# Reading a minibinder interface on an Acb2/Tad1 protein

The binder covers a mostly helical surface of its target, an Acb2/Tad1 hairpin domain-containing protein, where aromatic and aliphatic side chains lie among arginines and glutamates. It is an 86-residue minibinder that rests two helices on this surface. All structures and binding outcomes here are computed, with no experiment behind them.

Target sequence: MTSTAPDNDLYAGLDERQRAELDRRCDYHPPADLATAERHARWRAAVKVLMAEAMRSLPPGRESSLVLTALDDALMYGNAAIARPPMPSARPAGH

Starting binder: PSGETPAERFRRAARIFDREFEELRQEFARDLAEWRRRADKGLRDGTMTEAEALRLLKAVARRTAQKFLDLNMRYLRRAAGLEDNQ

Here is the predicted structure of the unmutated complex.
């Protein structure tokens, strides 16, 4: 029910929906099966393709770094989305 | 639909992902090429500053990343059987 934190309930004031969303975002979600591992692999491969496109099209330096950073963020957020249960009503990234 | 096995649903979702991703990759490649052409010309002609060129590139990167993450969410929902446009 409540956490073991002394006199401070992490979930105090949060309804069941908020508590579930907090756990979904923050809890560790190891890949449970080969299908999840395959989703991670497909995502990493796709990010790699886009990074290669950027490297071929842009001079090294600020331009390349700016685009690669955005793609690094996509890699991180996409892997988090794969690891988390699906969001029934939320839009991906930025909503 | 309801007669589709989990393996068939997963493969269908993956095929859709691959198709949508290829479209996104091609758009990204075109956007980068167009940005480079406009930036090279604008910086040479003095009609564009470096700050303007980087802002435009950031917009390309941000738009592409958003579409890419949206595509991933559609894929995950299709693979899970939660949203299906077939």
């Amino acid at each position: 029910m409540t956490s073991t934190a002394p006199d401070n309930d992490l979930y105090a004031g949060l309804d069941e929906r908020q508590r579930a969303e907090l756990d979904r975002r923050c809890d560790y979600h190891p890949p449970a099966d080969l299908a999840t591992a395959e989703r991670h692999a497909r995502w990493r491969a796709a990010v790699k393709v886009l990074m290669a496109e950027a490297m071929r099209s842009l001079p090294p330096g600020r331009e390349s770094s700016l685009v690669l950073t955005a793609l690094d963020d996509a890699l991180m957020y996409g892997n988090a989305a794969i690891a988390r249960p699906p969001m029934p009503s939320a839009r991906p990234a930025g909503h | 639909p309801s007669g589709e096995t989990p393996a068939e649903r997963f493969r269908r979702a993956a095929r859709i992902f691959d198709r949508e991703f290829e479209e996104l990759r091609q758009e990204f490649a075109r956007d980068l090429a167009e940005w480079r052409r406009r930036a090279d010309k604008g910086l040479r002609d003095g009609t564009m500053t470096e700050a303007e060129a980087l802002r435009l590139l950031k917009a390309v990167a941000r738009r592409t990343a958003q579409k890419f993450l949206d595509l991933n969410m559609r894929y995950l929902r299709r693979a899970a059987g939660l949203e299906d446009n077939q």

Each mutant is made from the incumbent, the best design so far, and compared with it. Residues belong to the binder unless marked as the target's.

## The middle of helix 2

K58 rests against target L66. What does K58M do?

Result: A predicted loss. Methionine still meets target L66, as L54 now does, but F28 loses target V67 and W35 loses target E63. A small shift in the overall fit may be the cost.

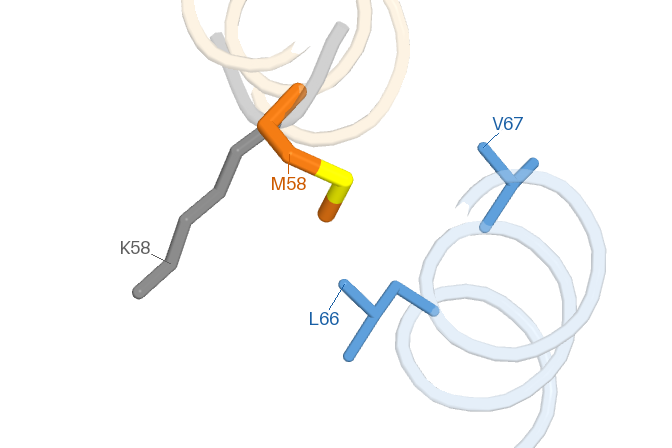
K58M beside target L66 and V67, with the old side chain gray, the new one orange and target residues blue. Throughout, dashed lines are the polar contacts of just the one model drawn; some don't hold up in repeat predictions, and the text doesn't count them.

D70 has no lasting contact with the target. Does D70E matter?

Result: It is predicted to be neutral. Glutamate keeps the charge and also finds no partner, which probably explains why little changes.

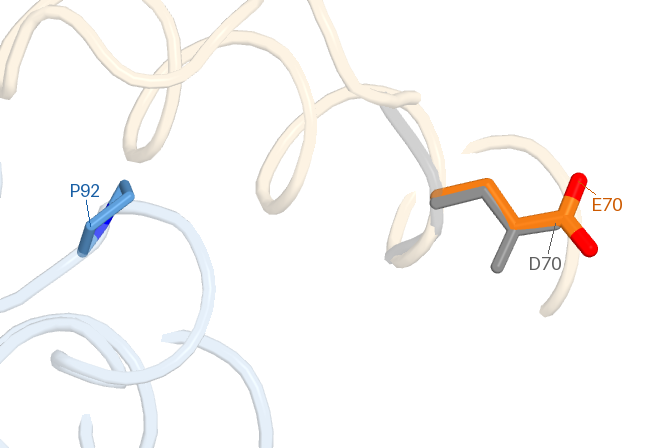
D70E, shown with target P92.

The binder's R62 also lacks a regular partner. What happens when R62D reverses its charge?

Result: A predicted gain, and this mutant becomes the incumbent. D62 only grazes target A70, so direct contacts do not explain the improvement.

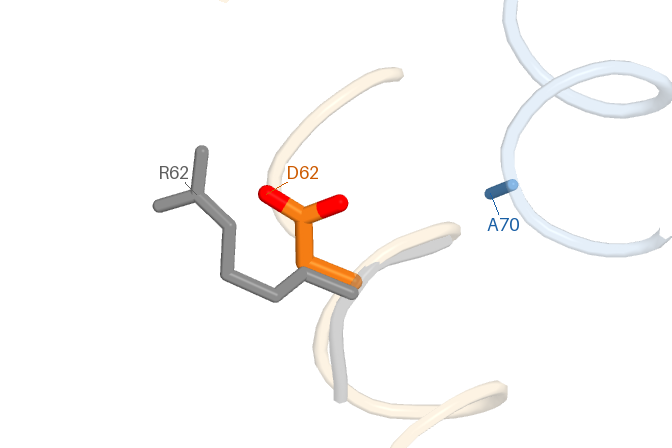
R62D, shown with target A70.

## The contact faces of both helices

L32, on helix 1, lies against target S57 and L58. How does L32Q fare?

Result: It is predicted to weaken binding greatly, and the mutant cannot be placed reliably on the target. A polar amide is probably a poor substitute for leucine next to the nonpolar target L58.

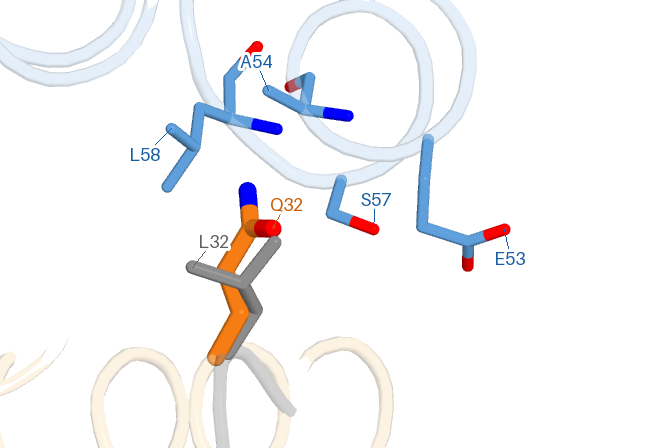
L32Q laid onto the incumbent's pose, with target E53, A54, S57 and L58.

F68 contacts target W43, A46, V47 and L50, while L69 meets target W43, A74 and Y77. What follows from F68N+L69I?

Result: A large predicted loss, with no dependable bound arrangement. Asparagine brings a polar group to a hydrophobic patch, and isoleucine branches closer to the backbone than leucine. Either replacement could disturb the fit.

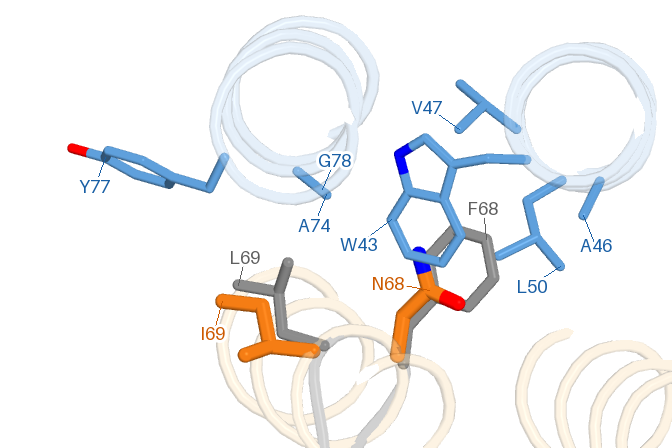
F68N+L69I laid onto the incumbent's pose, with target W43, A46, V47, L50, A74 and Y77.

A29 sits against target E53. Does A29K change anything?

Result: Predicted binding stays about the same. Lysine touches target E53 without forming a salt bridge, a reminder that neighbouring opposite charges need not pair.

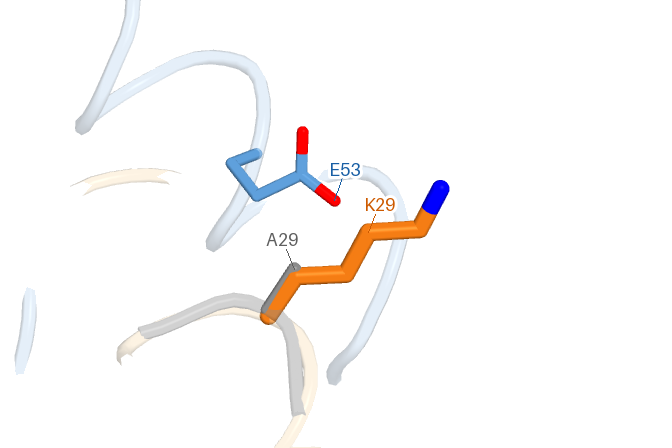
A29K beside target E53.

D62 skims target A70, and L69 nestles against target W43, A74 and Y77. What is the effect of D62L+L69M?

Result: The pair is predicted to be deleterious. L62 has no stable contact, and M69 keeps target A74 and Y77 but loses target W43. That lost packing, the removal of the aspartate, or both may be responsible.

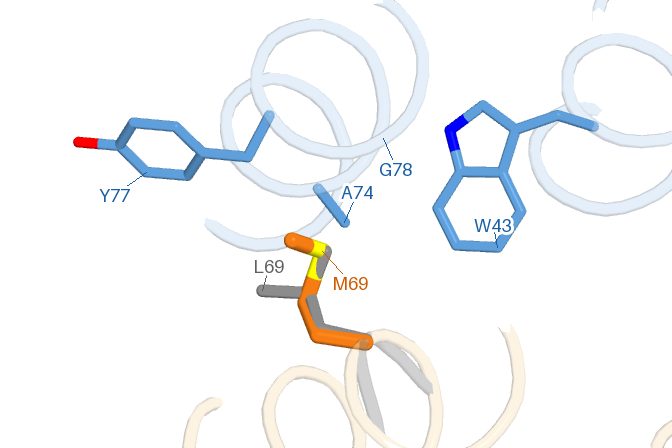
L69M among target W43, A74, Y77 and G78.

## The two ends of the interface

A14 lightly brushes target R42. How does A14S compare?

Result: It is predicted to be harmless. Serine makes the same faint contact and is probably too short to do more.

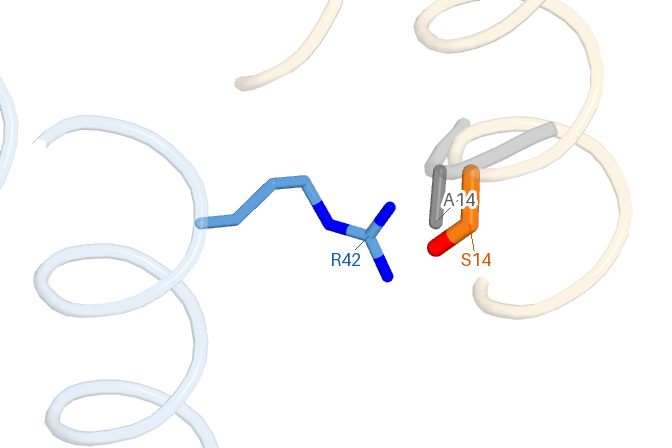
A14S beside target R42.

L76 fits against target R39, A81 and I82. What does the larger side chain of L76W do here?

Result: This mutant is far less likely to bind, by the model. Tryptophan keeps target R39 and reaches target P86, but gives up target A81 and I82. Its ring seems too bulky for the space leucine occupies.

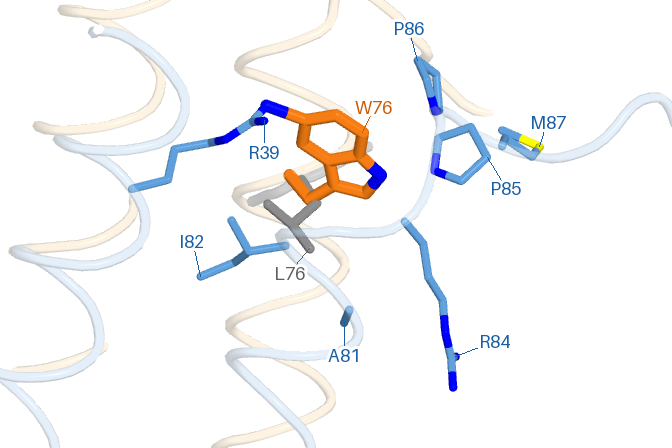
L76W with target R39, A81, I82 and the stretch from R84 to M87.

At the opposite end, E50 only just touches target R62, its salt-bridge partner in the starting design. What comes of E50L?

Result: A large predicted loss, leaving the binder's placement uncertain. So faint a contact hardly explains this, although attraction between the charges may matter even without close pairing.

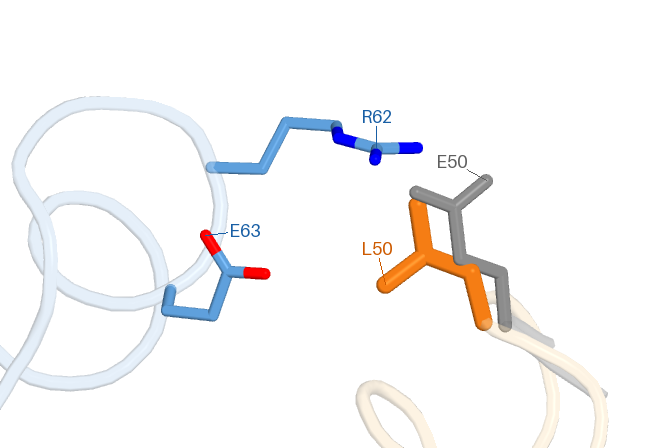
E50L laid onto the incumbent's pose, with target R62 and E63.

F10 leans on target E38, and M73 grazes target A81. How does F10T+M73E turn out?

Result: It is predicted to strengthen binding, and both replacements enter the incumbent. Neither new residue holds a target contact. Removing hydrophobic groups from the rim may help, but the contacts give no clear explanation and neither replacement can take sole credit.

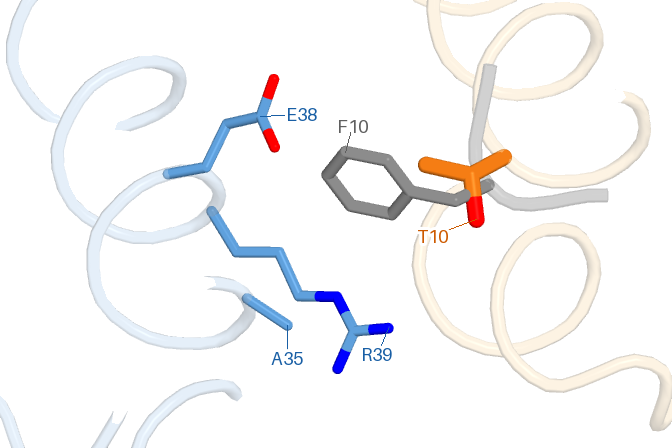
F10T with target A35, E38 and R39.

## Along helix 1 and across to helix 2

F28 lies among target L50, E53, A54 and V67, and W35 covers target L58 and E63. What does F28L+W35R bring?

Result: The combination is predicted to be very harmful, and no convincing complex emerges. Both aromatic rings are gone and a charge is added, so lost hydrophobic packing is a likely cause, at either position or both.

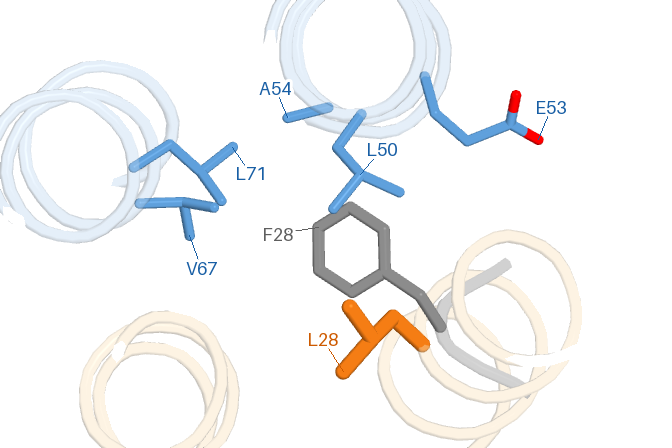
F28L laid onto the incumbent's pose, with target L50, E53, A54, V67 and L71.

A14 still makes only glancing contact with target R42. Does the longer side chain of A14Q make a difference?

Result: Neither a gain nor a loss is predicted. Glutamine settles against target R42, while F17 and Y75 lose touch with it. The new contact appears to be traded for existing ones.

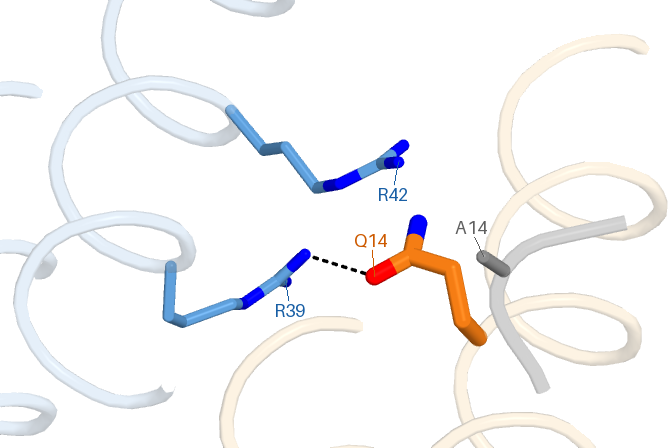
A14Q with target R39 and R42.

W35 rests on target L58 and E63, and N72 on target W43. What happens with W35A+N72A?

Result: Binding is predicted to weaken sharply, and the model finds no trustworthy placement. Alanine probably leaves space unfilled at one or both sites. W35 is also replaced in F28L+W35R, which suggests that it matters, but no mutant isolates it.

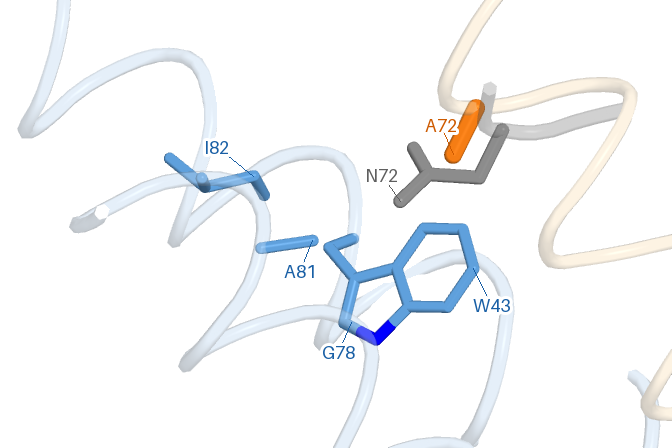
N72A with target W43, G78, A81 and I82.

## Charged positions on helix 1

T10 makes no consistent contact with the target. What does T10E do?

Result: It is predicted to be beneficial and is carried forward in the incumbent. E10 forms a salt bridge with target R39. Glutamate offers reach and a negative charge that threonine lacks, the likely source of the gain.

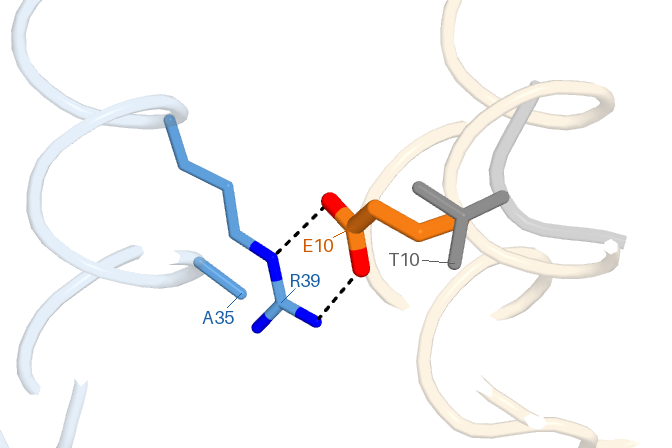
T10E with target A35 and R39.

R36 donates a hydrogen bond to the backbone of target S57. How does R36E fare?

Result: The reversal is predicted to be neutral. E36 merely brushes target S57, and N72 loses a hydrogen bond to the backbone of target G78. Neither bond appears essential.

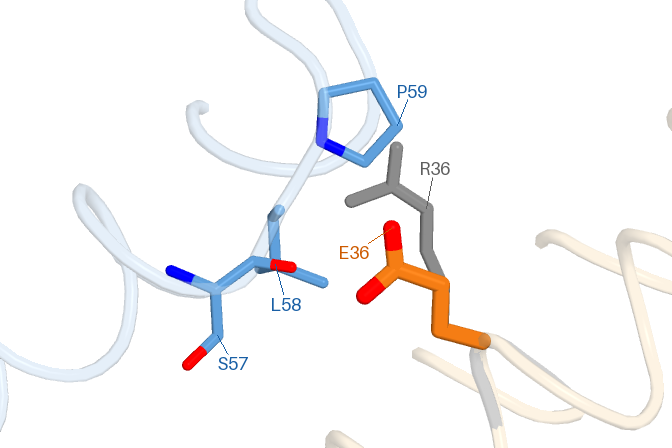
R36E with target S57, L58 and P59.

And what of R36K, which keeps a positive charge where arginine bonds to target S57?

Result: Predicted binding is essentially unchanged. Lysine also drops the hydrogen bond and scarcely reaches target S57. This position seems to tolerate either charge, and the incumbent keeps R36.

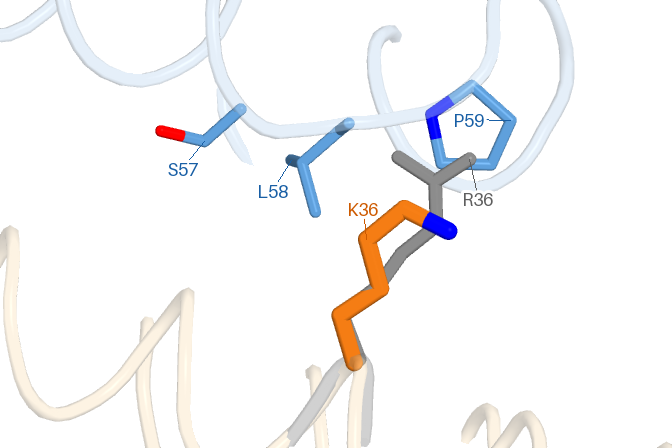
R36K with target S57, L58 and P59.

## Around target A46 and L50

D18 forms a salt bridge with target R42, and F21 presses on target A46, V49 and L50. What is the outcome of D18G+F21Y?

Result: A predicted loss. Y21 gains a hydrogen bond to the backbone of target A46, and Y75 gains one to target R42. However, the salt bridge disappears, residues 21 and 25 lose target V49, F28 loses target A54, and F68 loses target A46. The new bonds apparently fail to compensate, and glycine may also loosen the helix, though the two replacements cannot be judged separately.

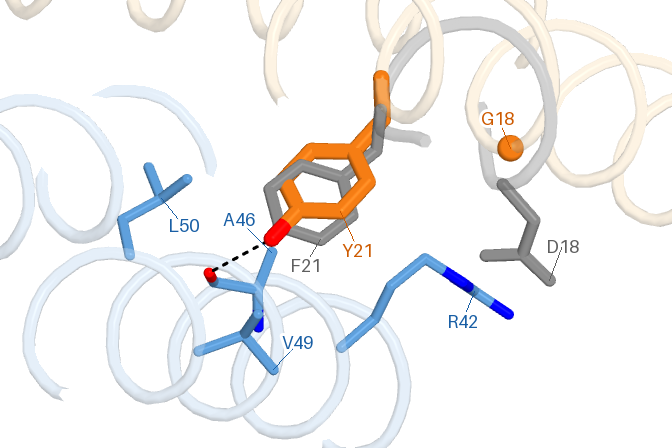
D18G+F21Y with target R42, A46, V49 and L50.

F68 spans target W43, A46, V47 and L50. What does F68L change?

Result: It is predicted to be harmless, and the incumbent stays. Leucine retains target W43 and L50 but not target A46 or V47, and N72 loses its bond to target G78. A smaller hydrophobic side chain seems sufficient here.

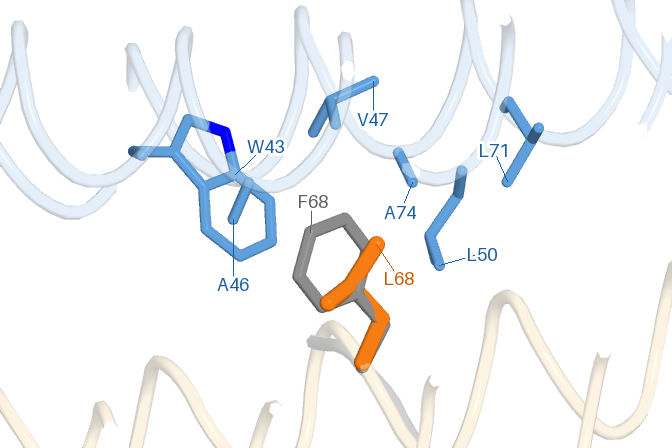
F68L among target W43, A46, V47, L50, L71 and A74.

## The whole interface

The best design carries F10E+R62D+M73E, with position 10 changed by way of threonine. It shows a large predicted gain over the start, and its interface is modelled with confidence.

Final binder: PSGETPAERERRAARIFDREFEELRQEFARDLAEWRRRADKGLRDGTMTEAEALRLLKAVADRTAQKFLDLNERYLRRAAGLEDNQ

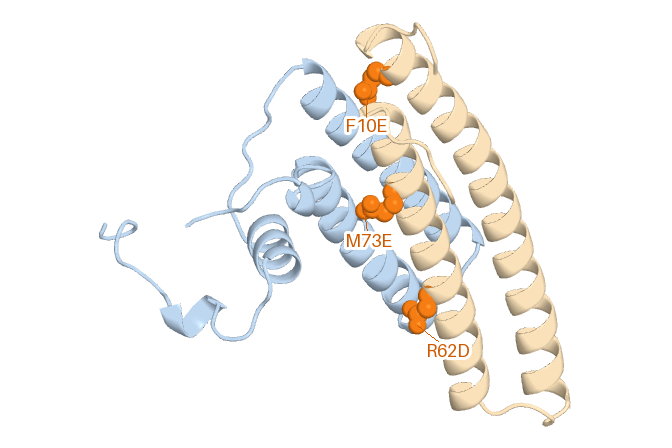
The final complex, with the target pale blue, the binder pale orange and side chains that differ from the start as orange spheres.

The predictions favor a hydrophobic face built from both helices. F17, F21, F28, F68 and L69 cover the patch around target W43, A46 and L50, while L32, W35 and L57 gather around target L58. Single replacements make the clearest case for leucine at 32, rather than polar glutamine, and at 76, rather than bulky tryptophan. Position 68 accepts phenylalanine or leucine. Support for keeping F28, W35, L69 and N72 comes only from paired replacements.

Around that face, the predictions favor acidic side chains opposite the target's arginines: E10 with target R39, D18 with target R42, and E50 with target R62. They also prefer lysine to methionine at 58 and aspartate to arginine at 62, while positions 14, 29, 36 and 70 tolerate the replacements tried. They argue against making the hydrophobic face polar, crowding position 76, or removing the acidic partners of the target's arginines.